# A minibinder against an Enterobacteriaceae molecular chaperone

Target chaperone: MPIFAHSAIEGVTLGSTRVIYKSTDEMSVVKATNFSEKNYWLLRSWVSNYFDDQKNECFIVTPPLHRIEPNDEIQLQIKAIREEKIPDDRESLFRLNVLAIPPKTFLSTDGKEIKGHLQFAINSRIKLIYRPARIGEPYDITKKLYVHKFNDLVAIKNPTPFFVTLVNISIDGKTIHRDIDEVIKPYSEINIDARNPKWIEFSTVNDKGGTTPPIKINL

Starting binder, 67 residues: MNLRVRVILKDGNLEASYEVSKLSDKAVRIKLYVYNRKTKELEVLTFIFKGKFGPSEDQIEIALIDE

Here is the predicted structure of the unmutated complex.
């Protein structure tokens, strides 16, 4: 069985892990950095709806297309252009996409052309949260969640106008693995299948992208 | 760090798996193992991303196209 292995590929990374766009902002900025010493990348940037990934028309990213040179960076500008279409009584969740497209001729770290059978593109994807000024700032959101069991389910209810992202979820010491983020919409709930659950532990993600101290709840 | 990588295969002959290694608080390595069922070849791509990654699980998506 032939095996082809390539030298490491250094890509483009965003300087933020999420964006909080407040209704009082004129724009938000996200840095993108090309850590490759040899290769440029073509960046294509846009905002999509979080839940269906369709392009969203309420935000623009400037520039939408940019060639980023080796060891260079760019500040991507995100601007809301149709705020009247966005609810003002709760957060709305979108996704910033920054697609890095490699040059046709890609150089390894030793400066030699990489020849392989695969082309690739790398999409950096972070949450974009629109926060109306009317609802204020989140404070101690994790403690405002209602958690209870119902049949063989653990229900977690979010009574706040803010999105809540759950991380590091365990039930009875067993880690819960999901294919997607556990995001609880404003004024909504999620249910987790669990047989005869005794306790649940989880953390949330704050505005800076950090993980909050975990909480443990007996059921 | 439980960073999950989404891999999009643009060719029905491709199979892929990946592993993520935390190199430091500010660097992640993703090794992508791509098998082509038609050619019977295994290709290994290694990506290094320098910078800050949050706990969100859908931060990186890699699309693969067979030439």
């Amino acid at each position: 069985m032939p095996i082809f292995a390539h030298s490491a590929i250094e890509g483009v990374t965003l300087g933020s892990t999420r964006v909080i766009y407040k209704s009082t902002d004129e724009m938000s900025v996200v840095k993108a950095t090309n850590f490759s010493e040899k290769n440029y990348w073509l960046l294509r940037s846009w905002v999509s709806n979080y839940f269906d990934d369709q392009k969203n028309e309420c935000f623009i990213v400037t520039p939408p297309l940019h060639r980023i040179e080796p060891n260079d960076e760019i500040q991507l500008q995100i601007k809301a252009i149709r705020e009247e279409k966005i609810p003002d009584d709760r957060e709305s969740l979108f996704r910033l996409n920054v697609l890095a497209i490699p040059p046709k001729t890609f150089l390894s770290t030793d400066g030699k052309e990489i020849k392989g059978h695969l082309q690739f593109a790398i999409n950096s994807r972070i949450k974009l949260i629109y926060r109306p000024a009317r609802i204020g700032e989140p404070y101690d959101i994790t403690k405002k969640l209602y958690v209870h069991k119902f049949n063989d389910l653990v229900a977690i209810k979010n009574p706040t106008p803010f999105f809540v992202t759950l991380v590091n979820i365990s039930i009875d010491g067993k880690t819960i693995h999901r294919d997607i983020d556990e995001v609880i919409k404003p004024y909504s709930e999620i249910n987790i299948d669990a047989r005869n659950p005794k306790w649940i532990e989880f953390s949330t993600v704050n505005d800076k992208g950090g993980t909050t101290p975990p909480i443990k709840i007996n059921l | 760090m439980n960073l999950r990588v989404r891999v999009i295969l643009k060719d029905g002959n491709l199979e892929a798996s990946y592993e993520v290694s935390k190199l430091s608080d500010k660097a992640v390595r993703i090794k992508l193992y791509v098998y082509n069922r038609k050619t019977k070849e295994l290709e290994v791509l290694t990506f290094i991303f320098k910078g800050k990654f949050g706990p969100s699980e859908d931060q990186i998506e890699i699309a693969l196209i067979d030439e």

The site is mostly β-strand. Binder strand 4 pairs through backbone hydrogen bonds with target P2 to G11, and strand 5 pairs with target H117 to N123. Binder F47 and F49 reach into a hydrophobic patch of target I9, F120 and I122, while the loop joining the two strands lies near target K127 and D181.

Every structure and outcome here is a computed prediction, not an experimental measurement. Each mutant is built from and compared with the working design, the best binder so far. Mutations always refer to binder residues.

## The paired strands

The R4D/I60S/E61D/I65S mutant's predicted affinity sinks far below that of the working design. Binder E61 forms a salt bridge with target R125 and pairs with the N123 backbone; the shorter D61 does neither. Binder S65 loses its pairing with target Q119, and D4 moves to target N123 and R125 as the pose shifts. Strand 5 seems to come loose, though no single mutation can be blamed.

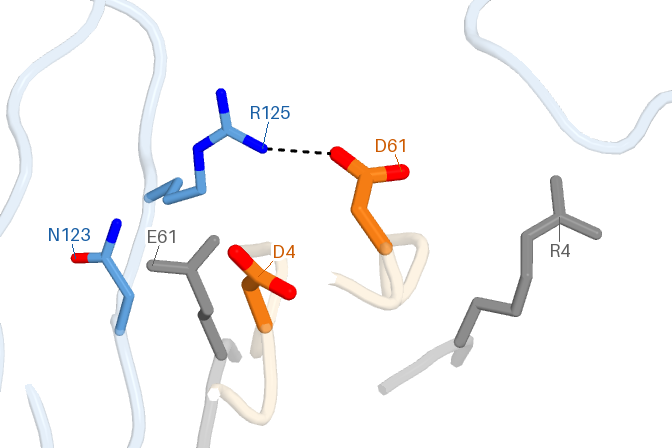
R4D and E61D near target N123 and R125, with the old binder laid onto the new pose, old side chains gray, new ones orange and target residues blue. Only one of the repeated predictions is pictured each time, with dashes for its possible hydrogen bonds; the discussion ignores those that don't recur across predictions.

Change: F53Q/Q59P/D66Q/E67I. Predicted hold on the target: tighter. Binder Q66 packs against target H117 and hydrogen bonds to its backbone, where D66 only grazed it, and I67 also rests on H117. Binder Q53 loses contact with target T13 and P59 loses pairing with target R125, but binder E57 gains salt bridges to target R18 and K127. Either region could supply the benefit. All four mutations enter the working design.

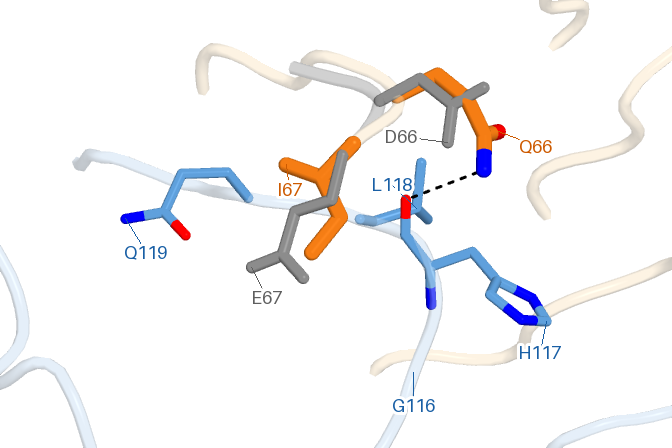
E67I and D66Q beside target G116, H117, L118 and Q119.

L42V/I48W/F49L/E61F appears to impair predicted binding severely. Binder V42 keeps the old contacts and W48 adds some, but L49 no longer reaches target G11 and I122. Binder F61 still lies against target R125, without the charge for a salt bridge. Those losses may outweigh the tryptophan's extra packing.

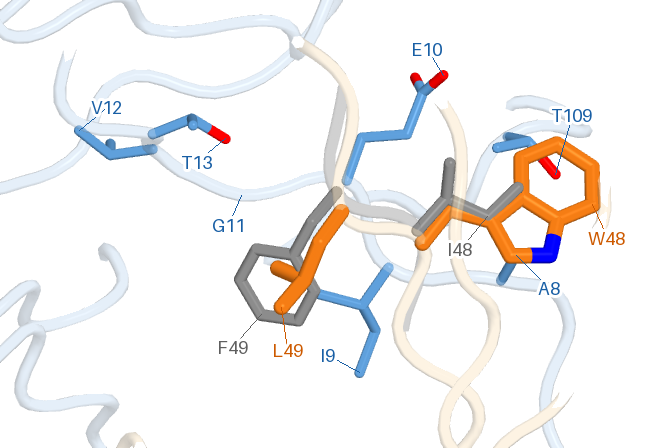
I48W and F49L with target A8 to T13 and T109.

Q66E vs. the working design: predicted to be equivalent. Glutamate gives up the glutamine's hydrogen bond and packing at target H117, which suggests that these contacts are dispensable. The working design keeps Q66.

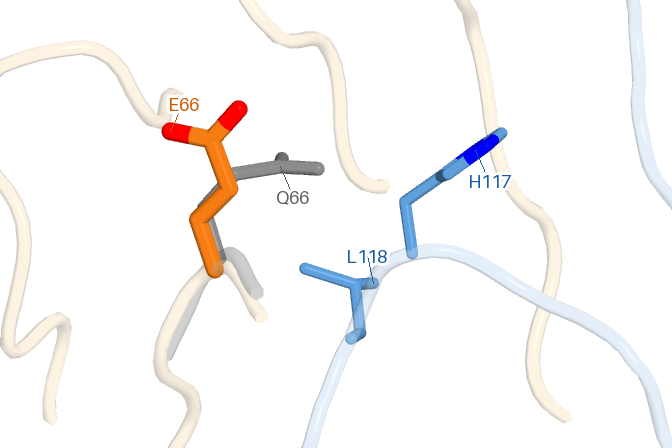
Q66E beside target H117 and L118.

With L45E/F47I/F49Y/A63V, predicted binding ranks far below the working design. Binder F47 spans target I9, F120 and I122, whereas I47 meets I9 and L118 in a shifted pose. Binder Y49 still reaches target I122 and V63 keeps its backbone pairing, while E45 brings a charge against target L118. Poorer coverage of the hydrophobic patch is a plausible cause.

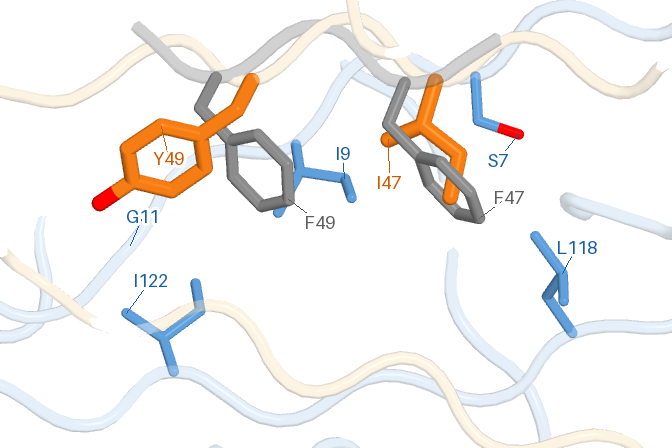
F47I and F49Y near target I9, L118 and I122, with the old binder laid onto the new pose.

## The connecting loop and its flanking strands

The P55K/E57F/D58K/A63E mutant's predicted affinity stays about level with the working design. The binder loop loses its salt bridges to target R18 and K127. The pose shifts, however, so that binder E63 bridges to target R125 and binder L9 and L32 reach target F120. These gains may offset the losses. None of the mutations is kept.

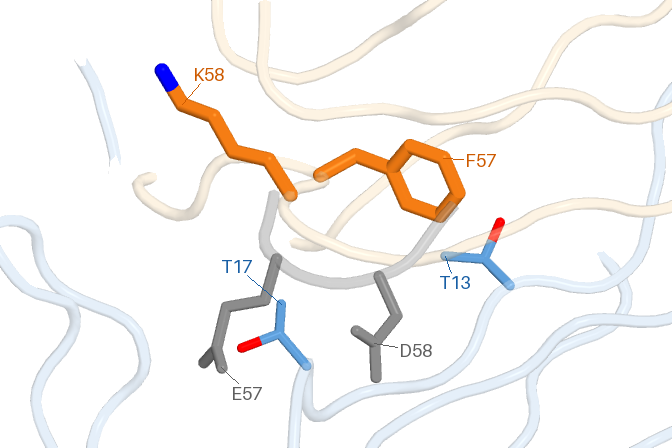
E57F and D58K near target T13 and T17, with the old binder laid onto the new pose.

Change: L42Q/D58E/E61Q/L64N. Expected hold on the target: much looser. Binder Q42 preserves the leucine's contacts, and E58 trades target K127 for R95. In the altered pose, binder Q61 leaves target N123 and R125, and the polar N64 leaves target F120. This points toward weakened anchoring of strand 5.

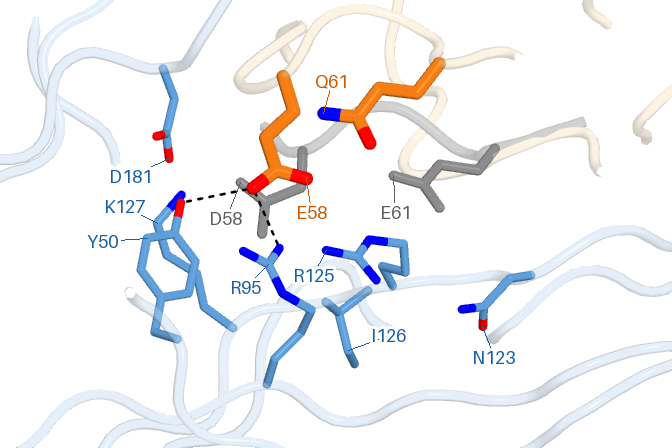
D58E and E61Q among target Y50, R95, N123, R125, K127 and D181.

R4K/E43L/K50G/E57Q is predicted to impair binding greatly. Binder positions 4, 50 and 57 lose their salt bridges, to target D181, E10 and the R18/K127 pair respectively. Binder L43 still touches target L118 but cannot replace the glutamate's hydrogen bonds to target H6 and H117. The cost may come from shedding these polar links together.

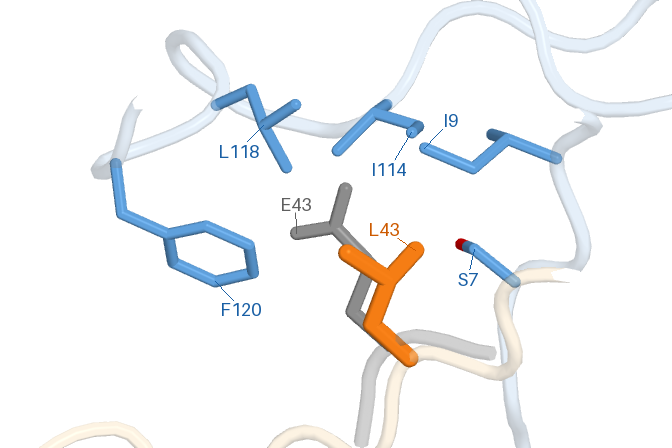
E43L near target I9, I114, L118 and F120, with the old binder laid onto the new pose.

R4P/L14V/V44I/E61A vs. the working design: much weaker in the prediction. Binder I44 behaves like the valine, but the shorter V14 falls away from target L118. Binder P4 loses the salt bridge to target D181, and A61 loses both the bridge to target R125 and the N123 pairing. Lost charge pairing and lost packing could both contribute.

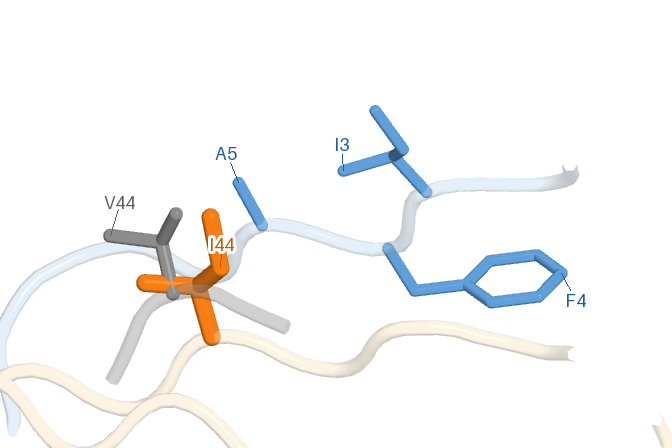
V44I beside target I3, F4 and A5.

With E41R/I48H/E61H/L64N, the binder ranks far below the working design in predicted binding. The original residues contact target H117, A8, R125 and F120 respectively, among others. The mutant cannot be placed reliably on the target, so there are no trustworthy new contacts to explain the drop.

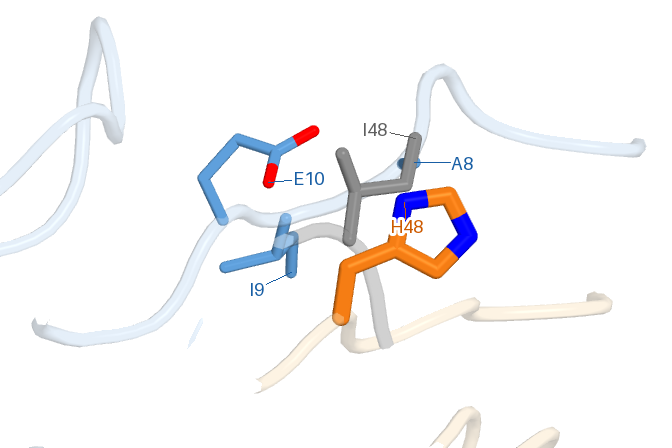
I48H with target A8, I9 and E10.

## The hydrophobic patch and the rim

The F47V/F49Y/D58A/I67N mutant's computed affinity falls far below that of the working design. Binder V47 retains target I9 but not F120 or I122, and Y49 moves from target I122 to T13. Binder A58 loses the salt bridge to target K127, while N67 keeps its backbone pairing. As with the mutant containing F47I, a smaller side chain may underfill the patch, although both mutants also carry F49Y.

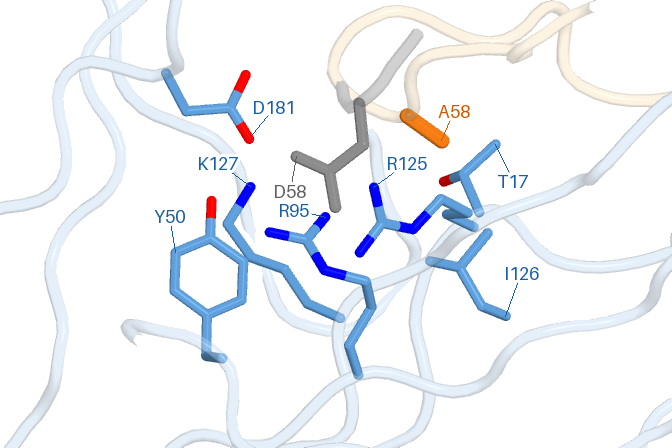
D58A among target T17, Y50, R95, I126 and K127.

Change: R4W/K50Q/K52S/E61Q. Modelled hold on the target: far looser. Binder Q50 and Q61 keep their backbone hydrogen bonds but lose the salt bridges to target E10 and R125. Binder W4 loses the bridge to target D181, S52 only skims the surface, and the pose shifts. Backbone bonding may be insufficient without the matching charges.

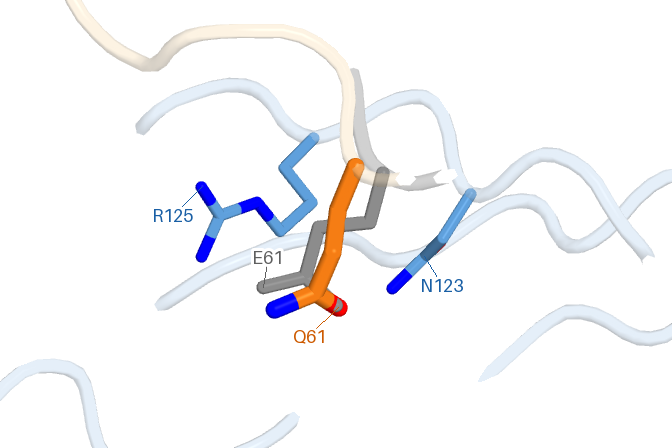
E61Q beside target N123 and R125.

Y35T appears to leave predicted binding about unchanged. The binder's tyrosine rests on target M1, and the smaller threonine makes no lasting contact, so this peripheral packing probably contributes little. The working design keeps Y35.

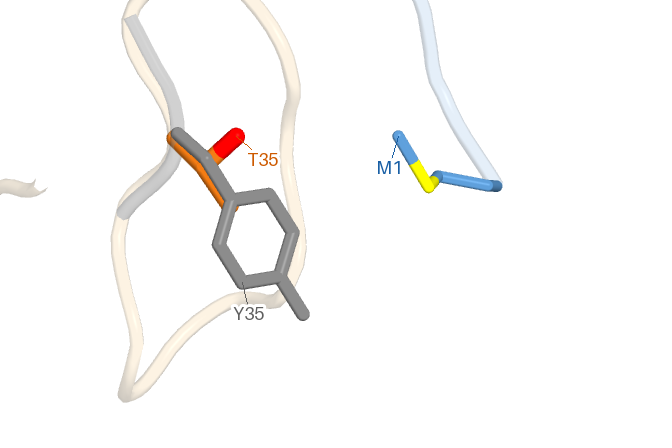
Y35T beside target M1.

## From the loop into strand 5

G51S/K52E/E57F/I60G vs. the working design: predicted to be much weaker. Binder positions 51, 52 and 60 make only glancing contact before and after. Binder F57 exchanges the glutamate's salt bridges for contacts with target G209 and T211, and in the shifted pose binder I48 unpairs from target G11. Since E57F is tolerated in another combination, the loss may involve backbone changes from removing one glycine and adding another.

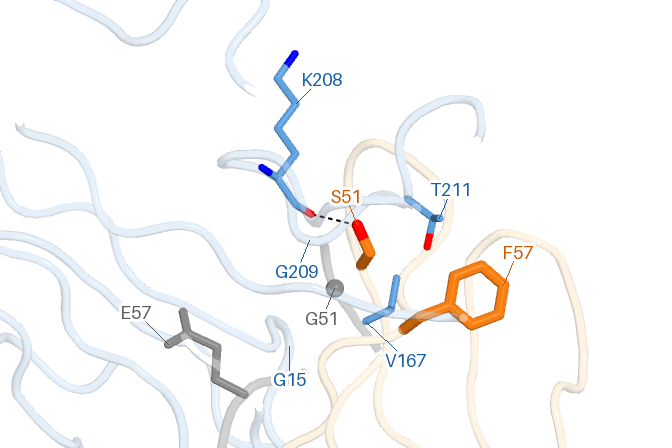
E57F and G51S near target G15, G209 and T211, with the old binder laid onto the new pose.

With P59N, predicted binding ranks below the working design. Asparagine restores the backbone pairing with target R125 that proline lacks, yet binder E57 and D58 lose hydrogen bonds to target T17 and Y50. Proline's rigid ring may position the loop in a way that matters more than the direct contact. Binder P59 stays.

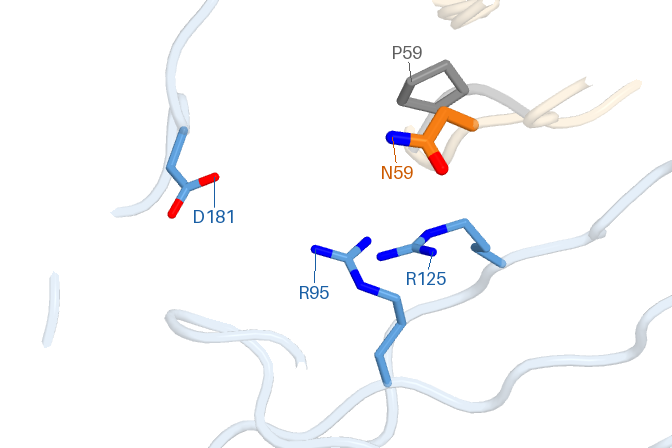
P59N near target R95, R125 and D181.

E57D/D58A/E61W/L64K is expected to impair binding sharply. The binder loop loses its salt bridges to target R18 and K127, even though D57 remains acidic. Binder W61 disengages from target R125, and the charged K64 leaves target F120. The loop and strand 5 seem to lose their grip together.

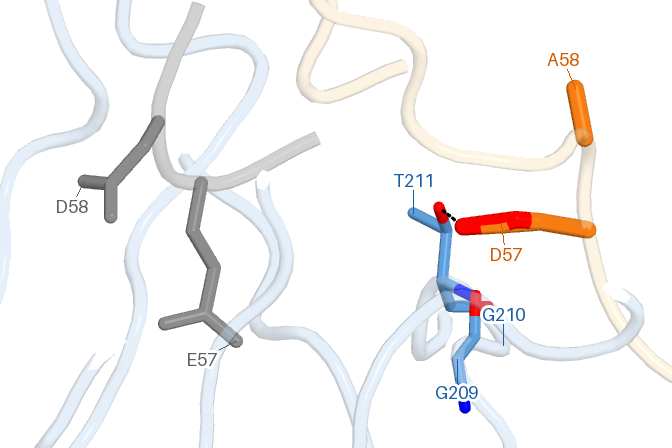
E57D and D58A with target G209, G210 and T211, the old binder laid onto the new pose.

I60S vs. the working design: predicted to be stronger. Neither side chain does more than brush the target, so direct contact does not explain the gain. The pose shifts and strand 5 slides by two residues, pairing binder E61 with target R125 and binder A63 with target N123. Binder L9, L32 and L45 now gather around target F120, while binder E43 loses some contacts.

Better burial of target F120 may be the benefit, since a similar slide in the mutants containing A63E or I60G brings no improvement. I60S also occurs alongside R4D, E61D and I65S in the first mutant, showing that a poor combination need not condemn each member. I60S enters the working design.

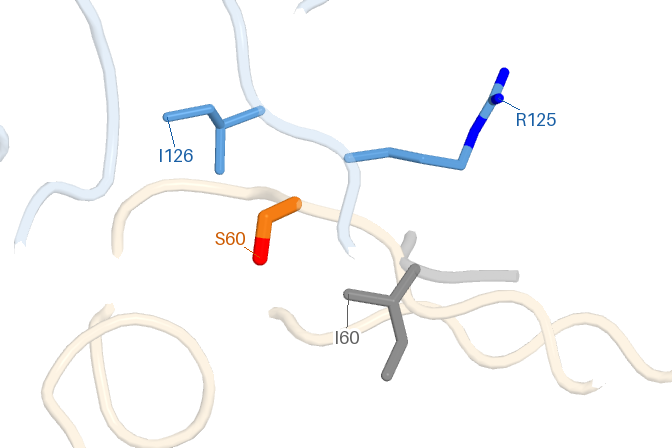
I60S near target R125 and I126, with the old binder laid onto the new pose.

With R4Y/V7M/A63T/I67H, predicted binding ranks far below the updated working design. Binder M7 gains packing against target F120, and Y4 loses what was only a faint contact. The pose moves, binder T63 and H67 unpair from target N123 and Q119, and binder L9 and L45 leave target F120. Disruption of the new strand 5 arrangement is a likely cause.

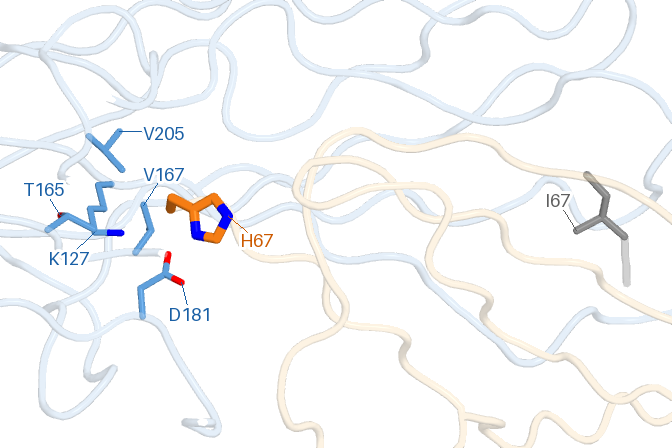
I67H with target K127, T165, V167, D181 and V205, the old binder laid onto the new pose.

## The whole interface

The best design carries F53Q, Q59P, I60S, D66Q and E67I. It is predicted to bind far better than the starting binder, and its interface is modelled with confidence.

Final binder: MNLRVRVILKDGNLEASYEVSKLSDKAVRIKLYVYNRKTKELEVLTFIFKGKQGPSEDPSEIALIQI

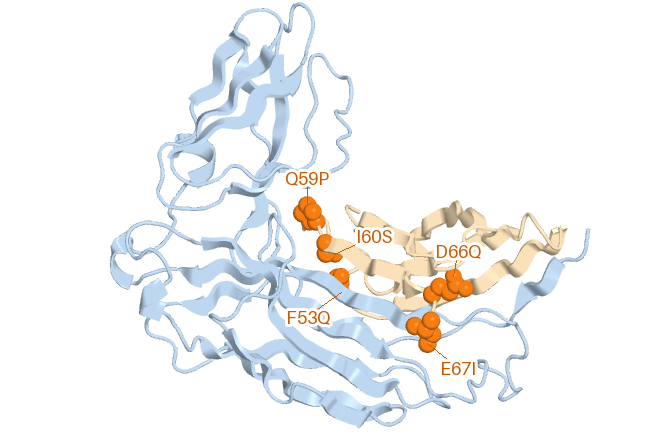
The final complex, with the target pale blue, the binder pale orange and side chains that differ from the start as orange spheres.

The predictions favor a binder that pairs with both target strands, through binder positions 42, 44, 46 and 48 on one side and 61, 63, 65 and 67 on the other. Between them, they favor phenylalanine at binder 47 and 49 and nonpolar side chains at 9, 32, 45 and 64, covering target I9, F120 and I122.

Around this core they favor complementary charges: binder E61 against target R125, binder K50 against target E10, and an acidic loop residue near target R18. Every mutant that replaces E61 fares far worse, although each carries other mutations too. Single mutations support proline over asparagine at binder 59 and serine over isoleucine at 60, apparently by shaping the loop and strand alignment, while positions 35 and 66 tolerate the substitutions tried alone.

The predictions argue against combinations that shrink the central aromatics, make binder 64 polar, remove salt bridges without replacement or unpair strand 5.